# Design review: a minibinder against a bacterial XRE family transcriptional regulator

The target was a bacterial XRE family transcriptional regulator.

Target sequence: MTDSTHPVVERVQTGIRIEKRLLKVLKGMAEYADISLGDLVEGIVLHSFEGKSPFDAEAIRGIEMLKQIYGLTLTAADSHKLAERDGTPKDENEDGEQD

Starting minibinder: SDAEELARLVRIFYRLAEEGNERAAVREALKILRFIMNIEDPEERRIFEVILEQIVEALKEMRRRQ

Modelled complex:
């Protein structure tokens, strides 16, 4: 029996497919913050659930640096509108007359 | 001094980048970022931020060659 003042949780392992450059930036940020990738993802998600930013000014600078290094140009506006290389269909809301 | 410590970190970074050790070079670059962001004098911090730009360009070049 442990006397811990921190929450004790159960974690599960799952697989997800993530855009490759975004994943490199995430891994770099986890290393920068000296936490696991899982810790980082949990932190980002919990902050997002509460409408809060998970990153202070220093972390934002680190993210921008990593995005430049790895060539990540996607923004939040691209979310859920990505096409996957192996024939993933386009977003059906996208008009074929985009000029 | 801040300049001497920064020079030491930058030397380590360029050695790692020259060796093609991308992960270690990126880690060192982030240490340099943290060091510069923690400099109290805003003018000194601004001057040293040029080094961050050089480091980013060096890493992009290293990745292009691989």
């Amino acid at each position: 029996m442990t006397d811990s003042t921190h929450p004790v949780v159960e974690r599960v392992q799952t697989g997800i497919r993530i855009e490759k450059r975004l994943l490199k930036v995430l891994k770099g940020m986890a290393e920068y913050a000296d936490i696991s990738l899982g810790d980082l993802v949990e932190g980002i998600v919990l902050h997002s659930f509460e409408g809060k930013s998970p990153f202070d000014a220093e972390a934002i600078r680190g993210i921008e640096m990593l995005k430049q290094i790895y060539g990540l140009t996607l923004t939040a506006a691209d979310s859920h509108k990505l096409a996957e290389r192996d024939g993933t269909p386009k977003d059906e809301n996208e008009d074929g007359e985009q000029d | 001094s801040d300049a001497e410590e920064l020079a030491r970190l930058v030397r380590i970074f360029y050695r790692l980048a020259e060796e093609g050790n991308e992960r270690a070079a990126v880690r060192e670059a982030l240490k340099i970022l943290r060091f510069i962001m923690n400099i109290e004098d805003p003018e000194e911090r601004r001057i040293f931020e040029v080094i961050l730009e050089q480091i980013v360009e060096a890493l992009k070049e290293m990745r292009r060659r691989q």

The structures described here were predicted, and every binding outcome was computed from their interfaces rather than measured.

## 1. K60L

K60L, on binder helix 3, was predicted to impair binding relative to the starting design. Lys60 had only grazed target Gln68 and Ile69, whereas leucine packed against Ile69. Elsewhere, binder Leu33 lost contact with target Met65, which may have outweighed that gain.

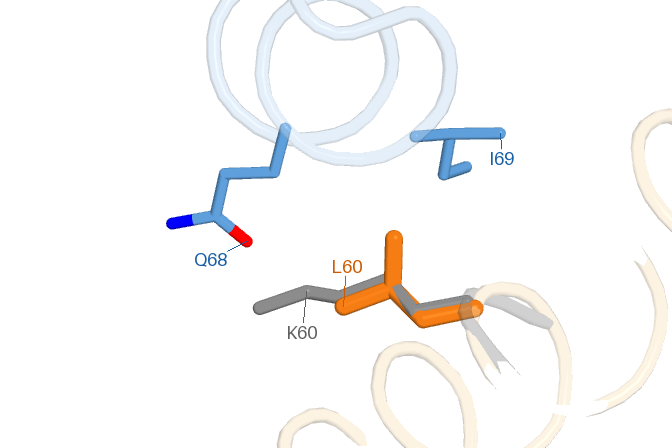
K60L near target Gln68 and Ile69 (blue), with the old side chain gray, the new one orange and the old binder overlaid on the new pose. Only one of the repeated predictions is pictured each time, with dashes for its possible hydrogen bonds; the description keeps to bonds found in a majority of the models.

## 2. R27Q

The candidate carrying R27Q, on helix 2, was expected to be a stronger binder. Arg27 had formed a salt bridge with target Glu31. Glutamine instead hydrogen-bonded to the target backbone at Gly28 and Tyr32 and lay against Glu31 and Tyr32. The shorter, neutral amide apparently fitted this surface better than the long, charged side chain. This candidate became the working design.

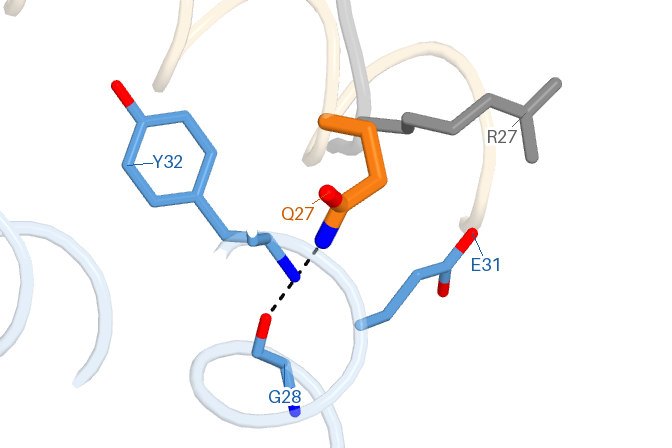
R27Q with target Gly28, Glu31 and Tyr32.

## 3. L33N

L33N, further along helix 2, was predicted to be beneficial and was carried forward. Like leucine, asparagine packed against target Arg61 and Met65, so the local contacts did not explain the gain. Adjustments elsewhere may have helped: binder Met37 reached target Ala57 and binder Val56 met target Gln68, although binder Arg34 lost its salt bridge to target Glu58.

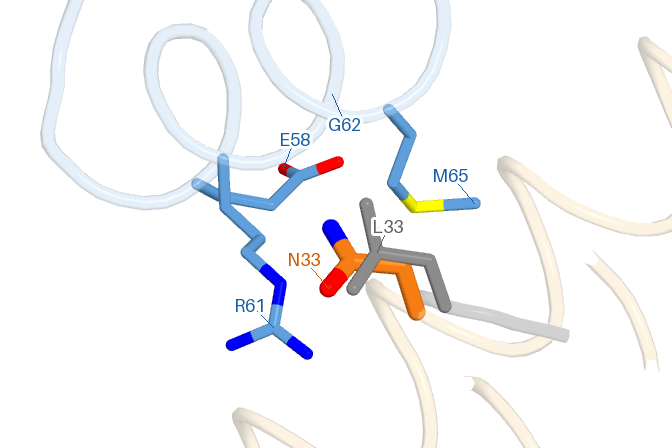
L33N with target Glu58, Arg61, Gly62 and Met65.

## 4. V26A

With V26A on helix 2, the candidate was expected to be a much weaker binder than the working design. Val26 had sat at the edge of contact with target Leu66, Ile69 and Tyr70. Alanine packed against Ile69, but binder Arg23 and Arg63 lost their packing against target Glu31 and Ile69, respectively. Removing bulk here may have changed how both helices rested on the target.

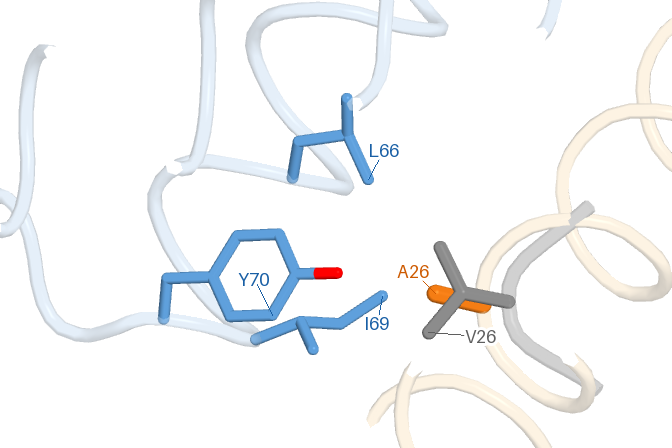
V26A with target Leu66, Ile69 and Tyr70.

## 5. N33D

N33D was predicted to be deleterious. Aspartate kept the contact with target Met65 and formed a salt bridge with target Arg61, while binder Arg34 regained its bridge to target Glu58. However, the contacts with target Ala57 and Gln68 that had arrived with Asn33 disappeared. Those losses, or the cost of partly burying a charge, may have exceeded the value of the ion pairs.

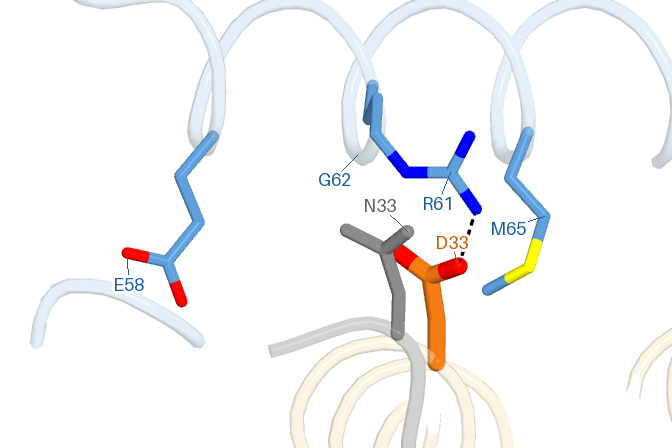
N33D with target Glu58, Arg61, Gly62 and Met65.

## 6. V26G/E49Y

V26G/E49Y, spanning helices 2 and 3, was predicted to impair binding severely. Neither new residue held a steady contact, and the salt bridge from binder Glu49 to target Arg61 was gone. The binder shifted, and its Arg23, Gln27 and Asn33 also lost interactions. Glycine's poor helix propensity and the missing charge were both plausible causes, but this candidate could not separate them.

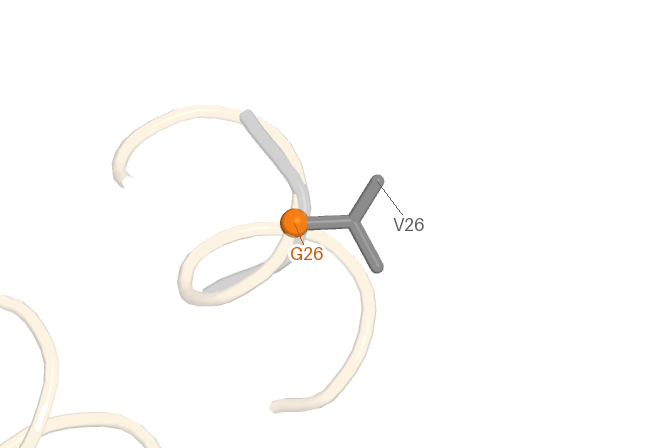
V26G, with the old binder overlaid on the new pose.

## 7. K31Y

K31Y, on helix 2, was predicted to be neutral and was not kept. Lys31 had brushed target Tyr32, and the new tyrosine packed against it. Binder Gln27, Leu30 and Arg34 already engaged that residue, perhaps leaving little to gain.

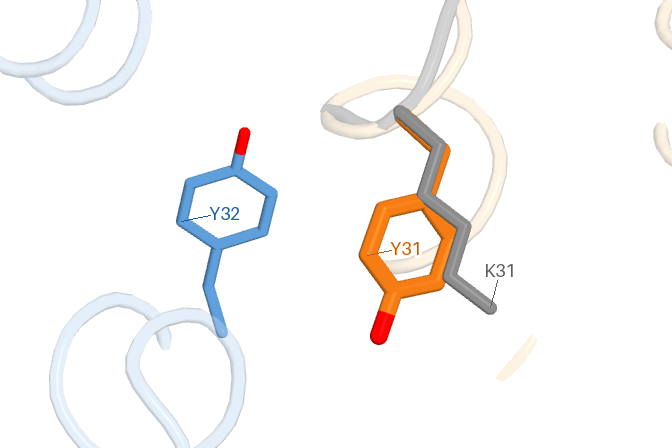
K31Y beside target Tyr32.

## 8. E22S

Predicted binding was essentially unchanged by E22S, near the start of helix 2. Glu22 had made only marginal contact with target Tyr70, and serine made no lasting contact, suggesting that the glutamate contributed little. Binder Arg63 also stopped packing against target Ile69, at no evident cost. The working design retained Glu22.

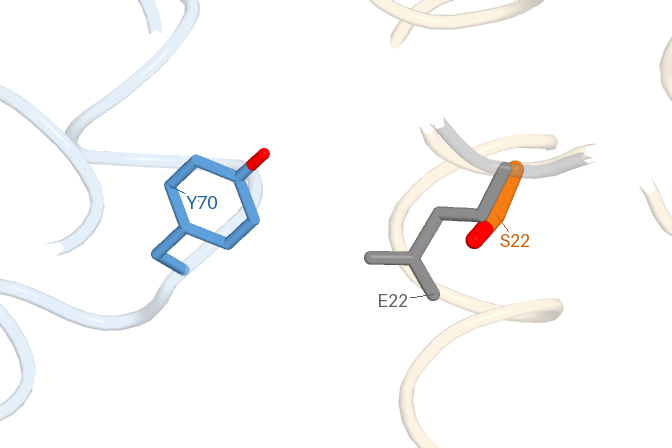
E22S near target Tyr70.

## 9. M37V

M37V, on helix 2, was expected to give a weaker binder. Met37 had stretched across target Ala57, Glu58 and Arg61, and valine no longer reached Ala57. Its shorter reach probably mattered, and its β-branched shape is also less suited to a helix.

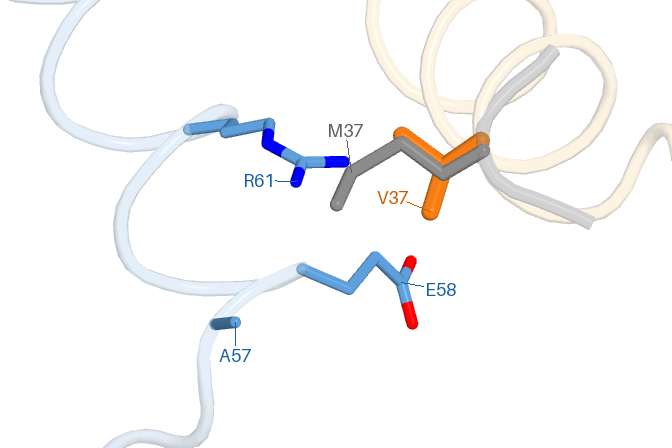
M37V with target Ala57, Glu58 and Arg61.

## 10. L30N

The L30N substitution, in the middle of helix 2, was predicted to be strongly deleterious. Leu30 had nestled among target Tyr32, Gly62 and Leu66. Asparagine found no stable partner, and the binder adopted a different pose. The leucine probably served as a hydrophobic anchor that a polar amide could not replace.

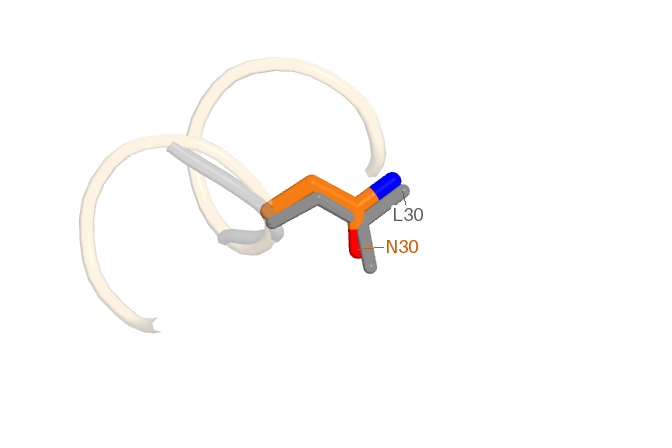
L30N, with the old binder superimposed on the new pose.

## 11. Q27R/N33A

Together, Q27R/N33A were predicted to impair binding greatly. Arg27 recovered its salt bridge to target Glu31 at the expense of glutamine's hydrogen bonds to the target backbone. Ala33 still touched target Met65 but fell short of Arg61. Candidate 2 suggested that restoring arginine accounted for some of the loss, while alanine's share remained unknown.

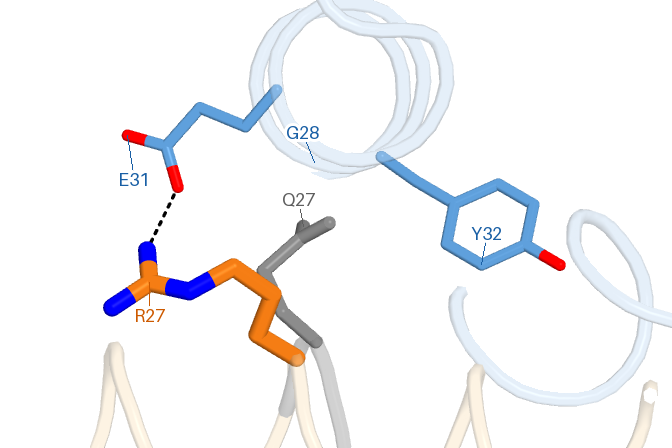
Q27R with target Gly28, Glu31 and Tyr32.

## 12. R63K

A weaker binder was expected from R63K, on helix 3. Lysine preserved the charge and the packing against target Ile69 and Tyr70, but lacked arginine's hydrogen bond to the Ile69 backbone. The guanidinium group therefore seemed useful, even though it had sat near the like charge of target Lys24.

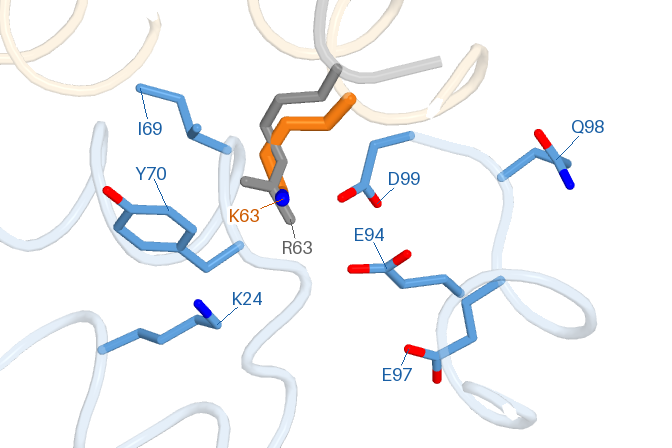
R63K with target residues including Lys24, Ile69 and Tyr70.

## 13. E22L/V26A

E22L/V26A, on neighbouring turns of helix 2, was predicted to improve binding, and both substitutions entered the working design. Where the old residues had made only glancing contacts, Leu22 packed against target Tyr70 and Ala26 against target Ile69. Binder Leu30 added contact with target Met65. Binder Arg63 lost its packing against Ile69, but moved clear of target Lys24 and gained a hydrogen bond to the backbone of target Gln68.

V26A alone had been predicted to be highly deleterious in the same background, so adding E22L reversed its outcome. Leucine may have supplied hydrophobic bulk that compensated for the smaller alanine. E22L was never tried alone, leaving open whether it needed Ala26.

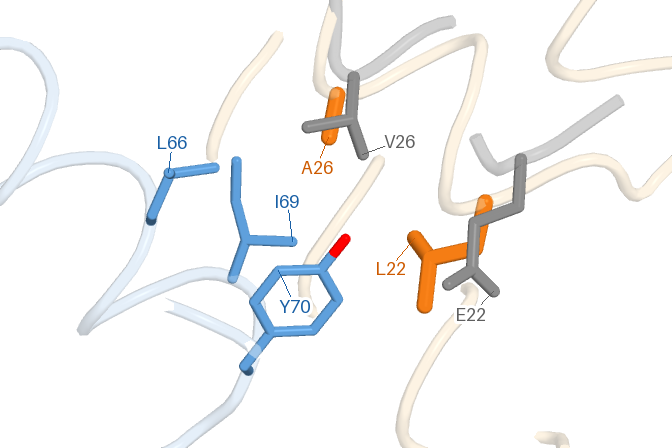
E22L/V26A with target Leu66, Ile69 and Tyr70.

## 14. A29E/N33W

The A29E/N33W candidate was expected to be a far weaker binder. On helix 2, Ala29 had skimmed target Met65 and Asn33 had rested against it. Neither replacement maintained contact, and the binder docked differently. A charge beside the methionine, an oversized ring or both could have been responsible.

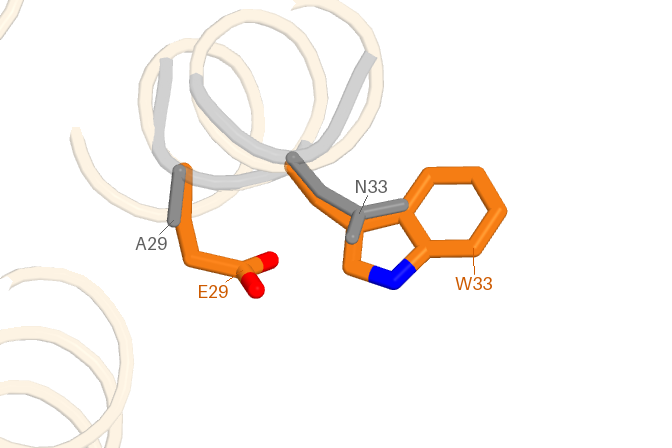
A29E/N33W, with the old binder overlaid on the new pose.

## 15. N33Y

N33Y was predicted to impair binding. Tyrosine retained asparagine's contact with target Met65, added packing against target Glu58 and Arg61, and hydrogen-bonded to the Glu58 backbone. Yet binder Gln27, Arg34 and Met37 lost packing against target Tyr32, Glu58 and Ala57, respectively. The large ring seemed to gain its contacts at its neighbours' expense.

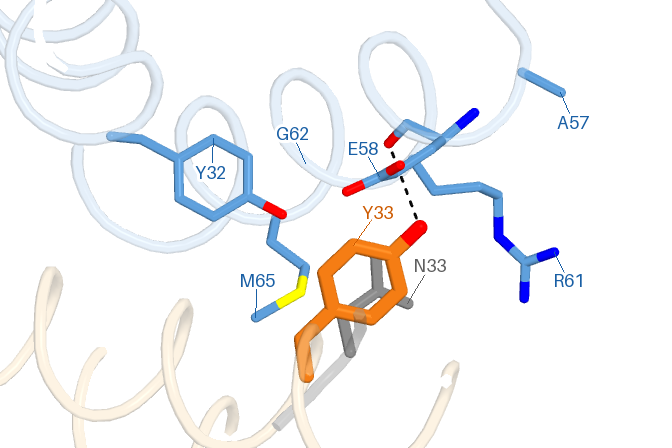
N33Y with target Tyr32, Ala57, Glu58, Arg61, Gly62 and Met65.

## 16. M37W

M37W was predicted to be neutral, so methionine stayed. Tryptophan covered the same target residues, Ala57, Glu58 and Arg61, suggesting that this position tolerated extra bulk without profiting from it.

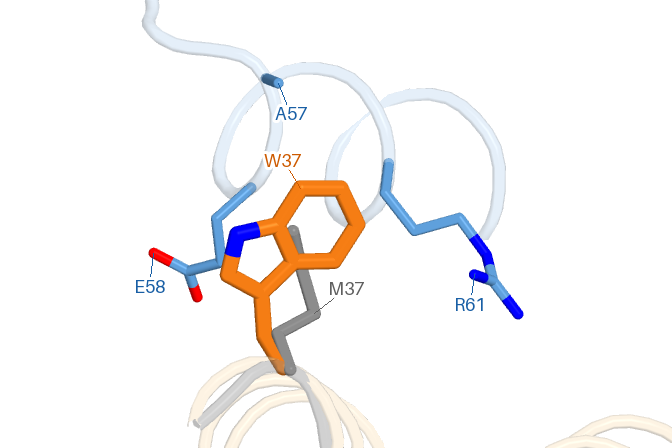
M37W with target Ala57, Glu58 and Arg61, the old binder overlaid on the new pose.

## The final design and what the predictions favored

The best design was candidate 13, carrying E22L/V26A/R27Q/L33N. Its interface was modelled with confidence, and it was expected to be a much stronger binder than the starting design.

Final sequence: SDAEELARLVRIFYRLAEEGNLRAAAQEALKINRFIMNIEDPEERRIFEVILEQIVEALKEMRRRQ

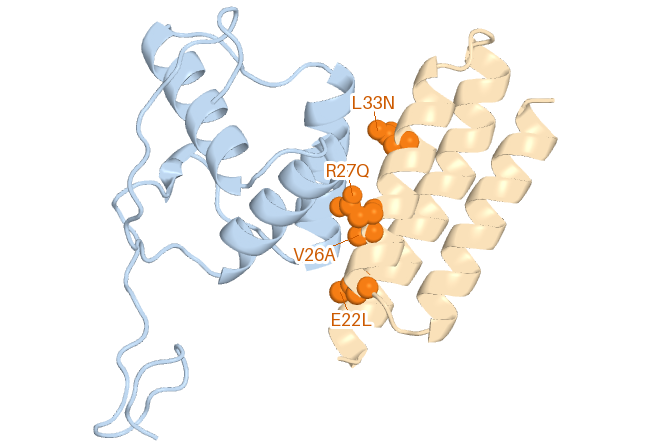
The final complex, with the target pale blue, the binder pale orange and side chains that differ from the start as orange spheres.

The predictions favored a hydrophobic centre, with binder Leu30 against target Tyr32, Gly62, Met65 and Leu66. Beside it, the binder pair Leu22 and Ala26 covered target Tyr70 and Ile69. Binder Leu52, Val56 and Leu59, which were never varied, extended the packing over target Met65, Gln68 and Ile69. At binder position 37, side chains long enough to reach target Ala57 fared best.

Around this centre, the predictions favored hydrogen bonds to the target backbone from binder Gln27 and Arg63. At binder position 33, compact, neutral asparagine was preferred to leucine, aspartate or tyrosine. Binder Arg23, Arg34 and Glu49 formed salt bridges with target Glu31, Glu58 and Arg61, respectively, though none was tested on its own.

The predictions argued against making binder position 30 polar, shrinking position 26 without Leu22, shortening position 37 or giving up the backbone hydrogen bonds. A new salt bridge or aromatic contact was not enough to improve predicted binding, particularly when neighbouring contacts were lost in exchange.